# Nanobody mutations against a Desulfovibrionaceae HPt domain-containing protein

The target, an HPt domain-containing protein from Desulfovibrionaceae: MDAASIAGALGKIGYDVDLYLDLCRICLQEIPVLRERLAGCPAQGSEEVFRLAHSCKNTCGAIGADICAALCARVETAARAGDAGETGALVGELVPELVRVEATVRRVLEDPVAYGLVPPE

The starting nanobody, numbered sequentially along the chain: QVQLVESGGGLAQAGGSLRLSCAASGRTFDIVSVAWFRQPPGKEREFVAAGFVKSDSPYYADSVKGRFTISRDNAKNTVYLQMNSLKPEDTAVYYCAAADAIVLDSGDEYDYWGQGTQVTVSS

Here is the predicted structure of the unmutated complex.
């Protein structure tokens, strides 16, 4: 996540910094669960992988984690097509990216001002 | 797997109030986002309000800010829309929606939908 991606996400919600930070808090609760469930069903249950990737795409996109959202979309497409090999490979790329997003979101919440997140008065 | 049922619609006078309810059942513990949409007569469905199960920070369409309030009772798996200062242009079928992810005003990204309840506001 970078400043431009965060600014894009803020723009979608009228630059409501308090709401953005709450979305980040929700992401910290959801991302570890999504990561664990994705790692637990690599090739089986392509419908479950599709659902998890779809949820992950929307959750990451909401906070401006655009690289992660793009990977989620690729997993989603591969799972829908029934391509177990590609789905597994893309999940392998997605899991480390989820770890990076989680780490970045923690830093944003620890020091929002460093990321340009200053509440209006 | 998740069922949403709206209630509380009906006829109101301009300036009046109504409270809509949306009862959720089934596999509800994965729900992250809840919302209300509406479809006015002859128009496309439009966003009204969104809320989140784990946060008290709601998100509203500009046309309803200050007049409508989304809320929830997690123990009852129920979402509410309190509609005050009603106007004839609020006349619509109101729909409850929910998702297993963070979703705001994009209707296509909500996973579960209710059947709708009619709200009619006379002048």
């Amino acid at each position: 996540m970078d400043a431009a991606s965060i600014a894009g996400a803020l723009g979608k919600i009228g630059y409501d910094v308090d709401l953005y930070l709450d979305l980040c808090r929700i992401c910290l609760q959801e991302i570890p669960v999504l990561r664990e469930r994705l790692a637990g069903c690599p090739a089986q249950g392509s419908e479950e992988v599709f659902r998890l990737a779809h949820s992950c795409k929307n959750t990451c996109g909401a906070i401006g984690a655009d690289i992660c959202a793009a990977l989620c979309a690729r997993v989603e497409t591969a799972a829908r097509a029934g391509d177990a090999g590609e789905t597994g490979a893309l999940v392998g790329e997605l899991v480390p990216e989820l770890v990076r997003v989680e780490a970045t979101v923690r830093r944003v919440l620890e020091d929002p001002v460093a990321y340009g997140l200053v509440p209006p008065e | 797997q998740v069922q949403l049922v709206e209630s509380g619609g009906g006829l109101a006078q301009a300036g009046g109030s109504l409270r809509l309810s949306c009862a959720a059942s089934g596999r509800t513990f994965d729900i992250v986002s809840v919302a209300w949409f509406r479809q006015p007569p002859g128009k496309e469905r439009e966003f009204v309000a969104a809320g989140f199960v784990k946060s008290d920070s709601p998100y509203y369409a500009d046309s309803v800010k200050g007049r409508f309030t989304i809320s929830r009772d997690n123990a009852k798996n129920t979402v509410y829309l309190q509609m005050n200062s009603l106007k004839p242009e609020d006349t619509a079928v109101y729909y409850c929606a929910a998702a297993d992810a963070i979703v705001l005003d994009s209707g296509d990204e909500y996973d579960y939908w209710g059947q709708g309840t009619q709200v009619t506001v006379s002048s």

All structures and outcomes here were predicted by computation, and none was measured.

## The surface from target Ile13 to Ala62

The first mutant changed binder phenylalanine 29 to serine and tyrosine 59 to phenylalanine, and it ranked higher than the start. Position 29, in CDR1, made no lasting target contact as either residue. In CDR2, Phe59 still lay against target Ile13 and Leu19 but lacked the hydroxyl that had hydrogen-bonded to the backbone of target Lys12. The contacts did not explain the gain. Both mutations entered the running best.

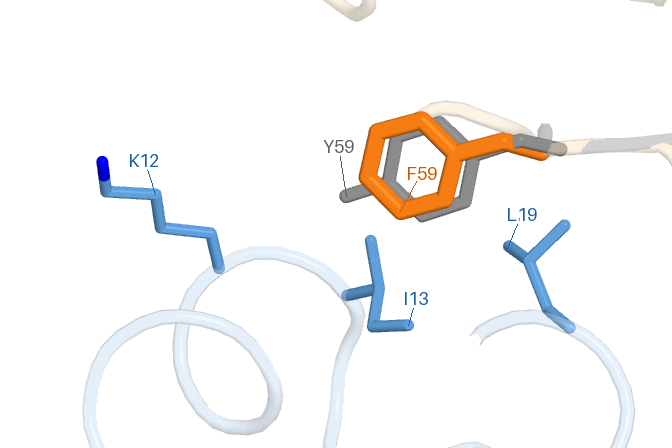
Binder tyrosine 59 to phenylalanine beside target Lys12, Ile13 and Leu19, with the old side chain gray, the new one orange and the target's residues blue. Dashes in these pictures mark polar contacts in a single prediction; some don't hold up in repeat predictions, and the text doesn't count them.

Changing CDR3 isoleucine 102 to tryptophan was expected to reduce affinity sharply. Ile102 had nestled among target Leu23, Ile26, Thr59 and Ala62, its backbone hydrogen-bonded to Thr59. The mutant could not be placed reliably on the target, perhaps because the indole was too bulky for that site.

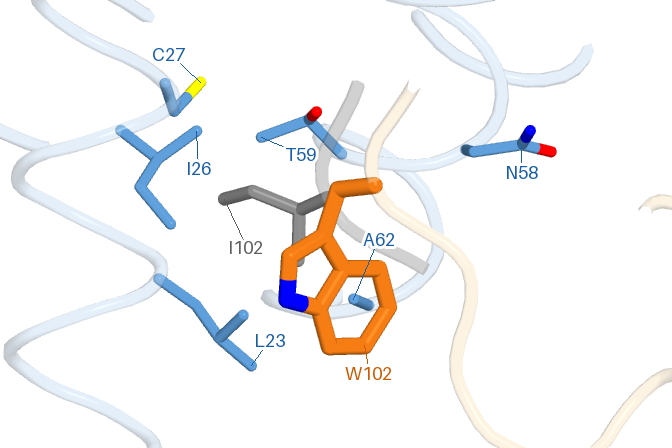
Binder isoleucine 102 to tryptophan near target Leu23, Ile26, Thr59 and Ala62.

A mutant combining binder phenylalanine 59 to tyrosine with serine 106 to proline ranked far lower than the running best. Tyr59 only grazed target Lys12 and Leu19. Position 106 stayed off the target, yet its loop's contacts shifted: Ala101 reached target Asn58 and Leu104 reached target Leu23 and Ala62, while Glu109 left Asn58 and Ile102 lost its backbone hydrogen bond. Proline may have reshaped CDR3, though it was not tested alone.

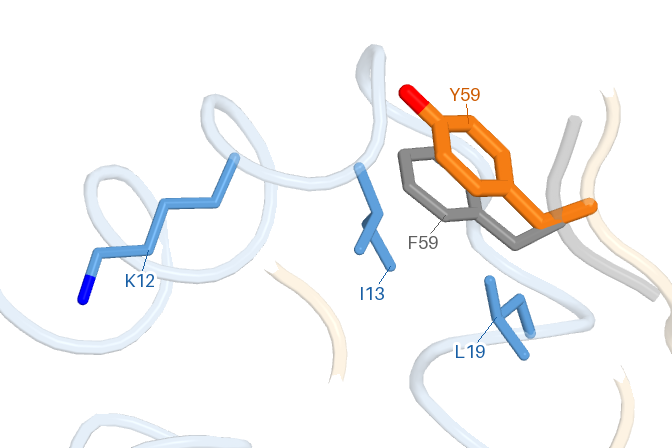
Binder phenylalanine 59 to tyrosine near target Lys12, Ile13 and Leu19.

With CDR2 phenylalanine 52 changed to methionine, the design ranked far lower. The ring had covered target Leu19, Leu23 and Ile26, whereas methionine reached only the latter two. Binder Leu104 also left target Ile13, and the Ile102 backbone bond disappeared. A flexible chain probably supported the neighboring CDR3 less well than a rigid ring.

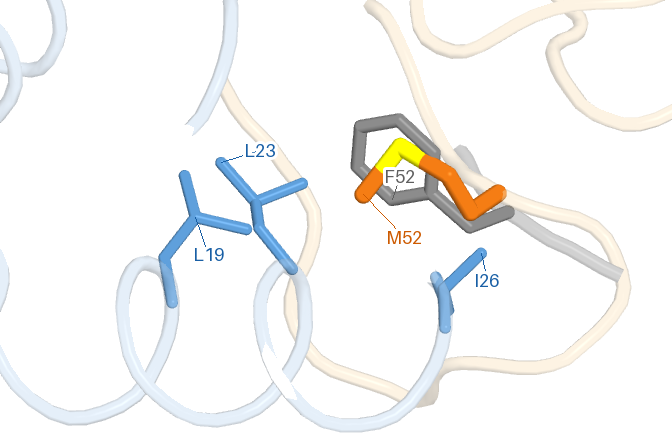
Binder phenylalanine 52 to methionine beside target Leu19, Leu23 and Ile26.

Binder isoleucine 102 to asparagine was also expected to reduce affinity greatly, and it gave no dependable binding geometry. Asparagine is close to isoleucine in size, so the likely problem was a polar amide facing target Leu23 and Ile26.

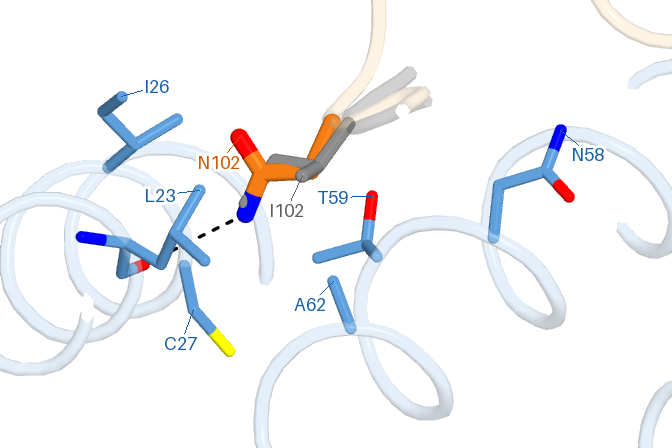
Binder isoleucine 102 to asparagine near target Leu23, Ile26, Thr59 and Ala62.

Mutating binder phenylalanine 52 to tryptophan lowered the ranking, though less severely than methionine had. Tryptophan kept the contacts with target Leu19, Leu23 and Ile26, but binder Ile102 again lost its bond to target Thr59. The larger ring may have preserved the hydrophobic cover while nudging CDR3 aside.

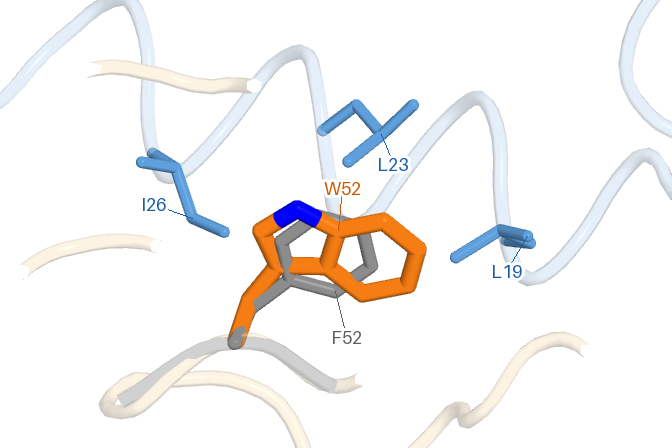
Binder phenylalanine 52 to tryptophan beside target Leu19, Leu23 and Ile26.

Binder phenylalanine 59 to tyrosine, paired with CDR3 aspartate 100 to threonine, ranked far below the running best. Tyr59 retained the contacts with target Ile13 and Leu19, and Thr100 hydrogen-bonded to target Ser55, which aspartate had only brushed. Binder Arg27 moved away from the like charges of target Arg37 and Arg51, but the Ile102 backbone bond was lost. Removing an acid from this basic neighborhood may have been costly, although the pairing left that uncertain.

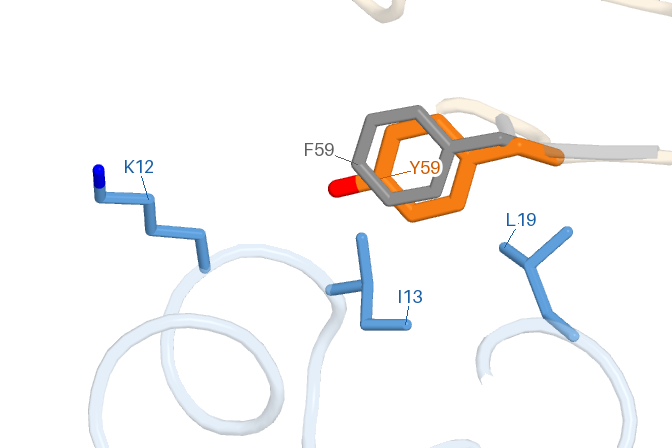
Binder phenylalanine 59 to tyrosine near target Lys12, Ile13 and Leu19.

A large drop in ranking followed binder phenylalanine 59 to tyrosine together with isoleucine 102 to phenylalanine. The predicted complex was too uncertain to assign contacts to either residue. Given the tryptophan result, an aromatic ring in place of the branched Ile102 was the likelier cause. The running best still carried only the first pair of mutations.

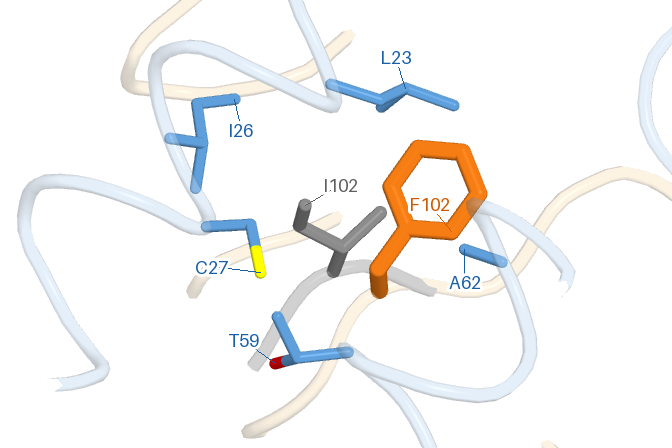
Binder isoleucine 102 to phenylalanine near target Leu23, Ile26, Thr59 and Ala62.

## The contacts flanking the hydrophobic patch

CDR3 alanine 101 to glycine was expected to enhance affinity, and it joined the running best. The alanine had rested on target Ser55, while glycine only skimmed target Ser55 and Thr59. However, the backbone of binder Asp100 gained a hydrogen bond to that serine. Losing the methyl group plausibly let the loop settle against the helix.

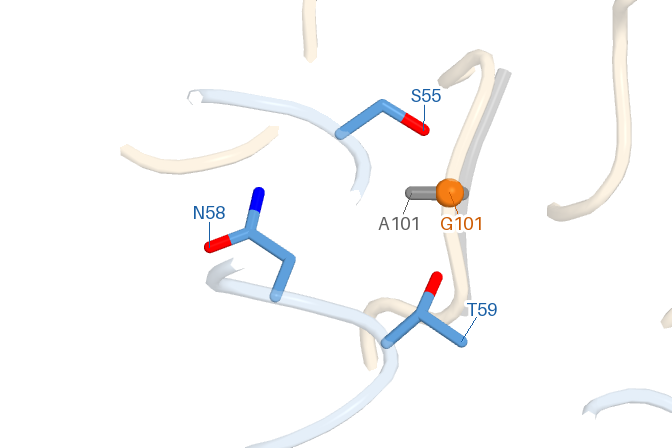
Binder alanine 101 to glycine beside target Ser55, Asn58 and Thr59.

The mutant with CDR2 proline 58 to alanine and CDR3 alanine 99 to serine ranked higher still, and both mutations were kept. Position 58 remained marginal to target Leu19, and Ser99 made slight contact with target Asn58. Binder Ser55 shifted its packing from target Asp22 to Ile26, and binder Ser57 left target Leu19. A small loop adjustment may have helped, but neither mutation could be credited alone.

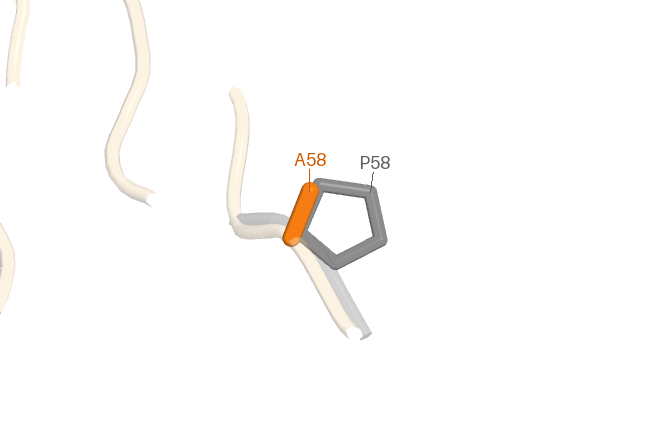
Binder proline 58 to alanine, with no target residue close enough to be drawn.

Tested alone, binder phenylalanine 59 to tyrosine left the ranking about the same and was not adopted. It restored the hydrogen bond to the backbone of target Lys12 and kept the contacts with target Ile13 and Leu19. Either ring seemed adequate, which suggested that the earlier double mutants containing this mutation owed their losses mainly to its partners.

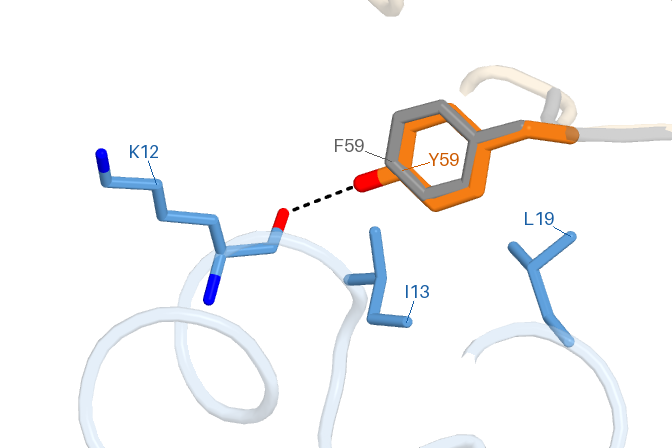
Binder phenylalanine 59 to tyrosine beside target Lys12, Ile13 and Leu19.

In CDR3, leucine 104 to asparagine plus aspartate 111 to serine was expected to reduce affinity substantially. Leu104 had leaned on target Ile13 and Asp111 had hydrogen-bonded to target His54, and their replacements kept only glancing contacts. Binder Ser57 also stopped packing against target Asp22. A new salt bridge from binder Glu109 to target Lys57 apparently could not compensate.

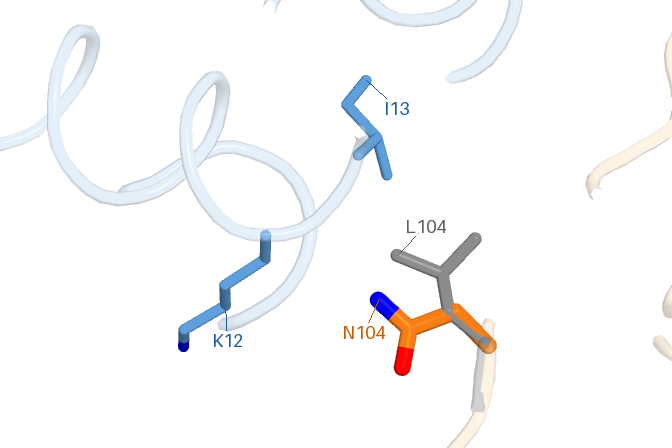
Binder leucine 104 to asparagine near target Lys12 and Ile13.

Binder phenylalanine 52 to proline with glutamate 109 to proline ranked far lower and yielded no trustworthy complex. Phe52 had been covering target Leu23 and Ile26, and Glu109 had lain against target Asn58. The prolines removed both side chains and may have distorted CDR2 and CDR3 as well.

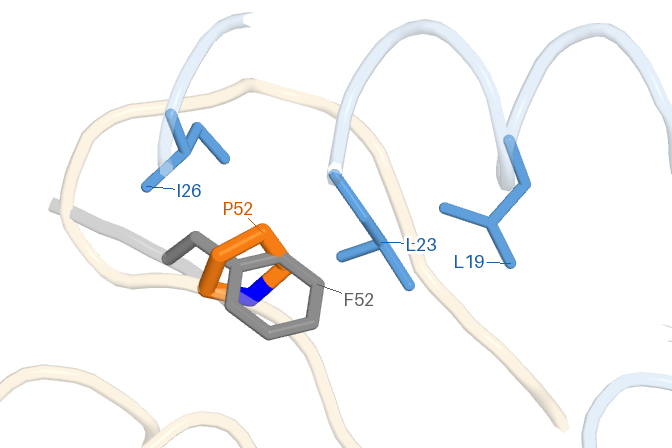
Binder phenylalanine 52 to proline near target Leu19, Leu23 and Ile26.

## CDR1 and the CDR3 loop

CDR1 arginine 27 to tyrosine ranked about level with the running best and was not carried forward. Arginine had formed a salt bridge with target Glu48 while sitting near target Arg37 and Arg51, whereas tyrosine made no persistent contact. The lost attraction and relieved repulsion may have roughly cancelled.

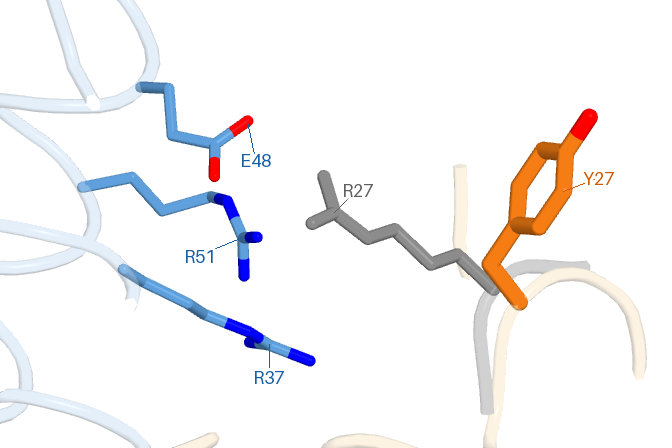
Binder arginine 27 to tyrosine near target Arg37, Glu48 and Arg51.

Combining CDR1 valine 32 to serine with CDR3 serine 99 to arginine put the design far lower in the ranking. Ser32 hydrogen-bonded to target Glu30, where valine had packed, and Arg99 both lay against and hydrogen-bonded to target His54 and Asn58. Binder Asp30 lost its salt bridge to target Arg37. The new polar bonds may not have repaid the cost of shedding water and losing the valine contact.

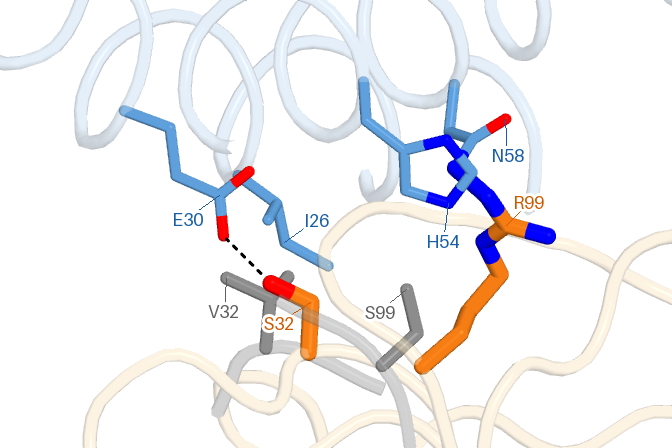
Binder serine 99 to arginine and valine 32 to serine, with target Ile26, Glu30, His54 and Asn58.

Binder isoleucine 102 to threonine was expected to reduce affinity steeply. Threonine kept the backbone bond to target Thr59 and the contacts with Thr59 and Ala62, but no longer reached target Leu23 or Ile26. The hydrogen bond was therefore insufficient, and isoleucine's hydrophobic reach across the site appeared crucial.

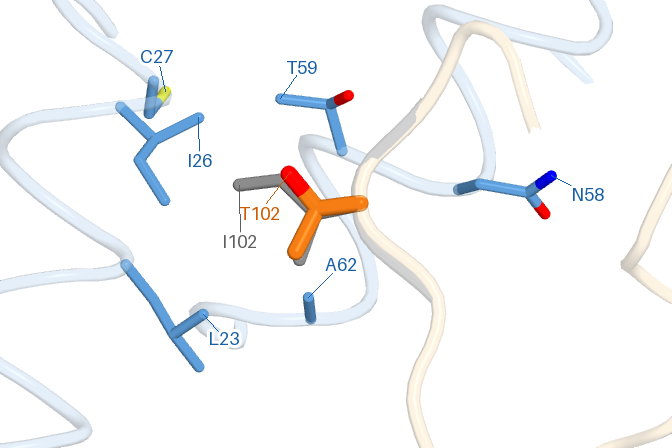
Binder isoleucine 102 to threonine among target Leu23, Ile26, Thr59 and Ala62.

Binder valine 32 to aspartate with serine 99 to glutamine ranked far lower. Asp32 brought a negative charge next to target Glu30. Gln99 hydrogen-bonded to target His54, while binder Asp111 lost its own bond there. The CDR3 backbone rearranged its bonds to target Ser55 and Asn58, and binder Lys54 slid from target Gln29 to Ile26. Repulsion at position 32 and crowding at 99 were both plausible causes.

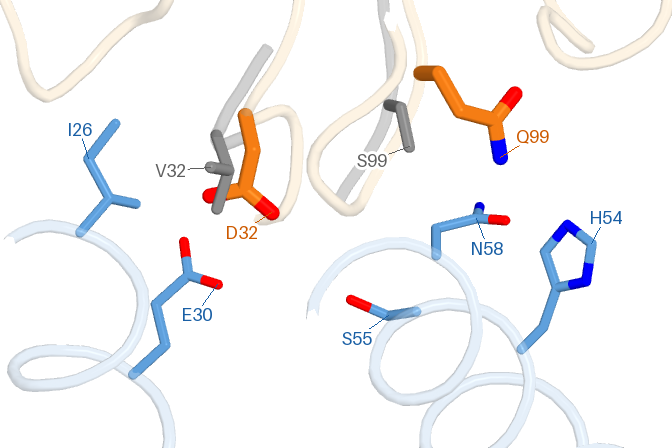
Binder valine 32 to aspartate and serine 99 to glutamine, with target Glu30, His54, Ser55 and Asn58.

## What the target wants from a binder

The best design overall carried Ser29, Ala58, Phe59, Ser99 and Gly101. It ranked far higher than the start, and its interface was predicted with confidence.

Its sequence: QVQLVESGGGLAQAGGSLRLSCAASGRTSDIVSVAWFRQPPGKEREFVAAGFVKSDSAFYADSVKGRFTISRDNAKNTVYLQMNSLKPEDTAVYYCAASDGIVLDSGDEYDYWGQGTQVTVSS

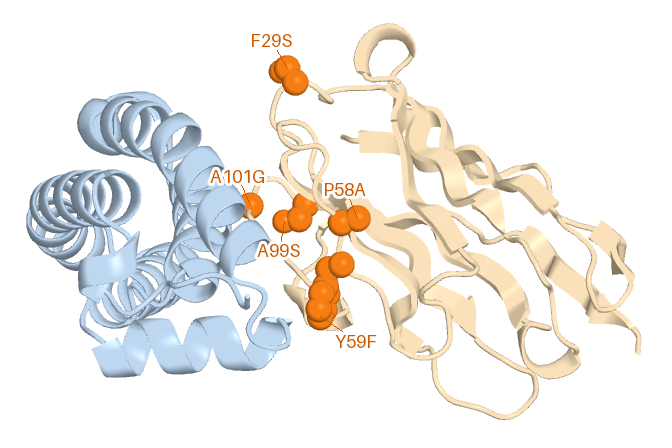
The whole final complex, with the target pale blue, the binder pale orange and the side chains that differ from the start as orange spheres.

The predictions favored a closely fitted hydrophobic center. Binder position 102 preferred isoleucine, spanning target Leu23, Ile26, Thr59 and Ala62, and position 52 preferred phenylalanine over the same Leu23 and Ile26. Binder position 59 accepted phenylalanine or tyrosine against target Ile13 and Leu19, and glycine at 101 suited the approach to target Ser55.

Around that center, the favored design paired binder Lys54 with target Glu30, binder Asp30 with target Arg37, and binder Ser55 and Ser57 with target Asp22. Double mutants argued, less directly, for keeping binder Val32, Asp100, Leu104 and Asp111, and a small residue at 99.

The predictions disfavored aromatic or polar residues at binder position 102 and every replacement tried at 52. With less certainty, they also disfavored new prolines in the binding loops and an acid facing target Glu30. Extra hydrogen bonds alone were no guide to a higher ranking.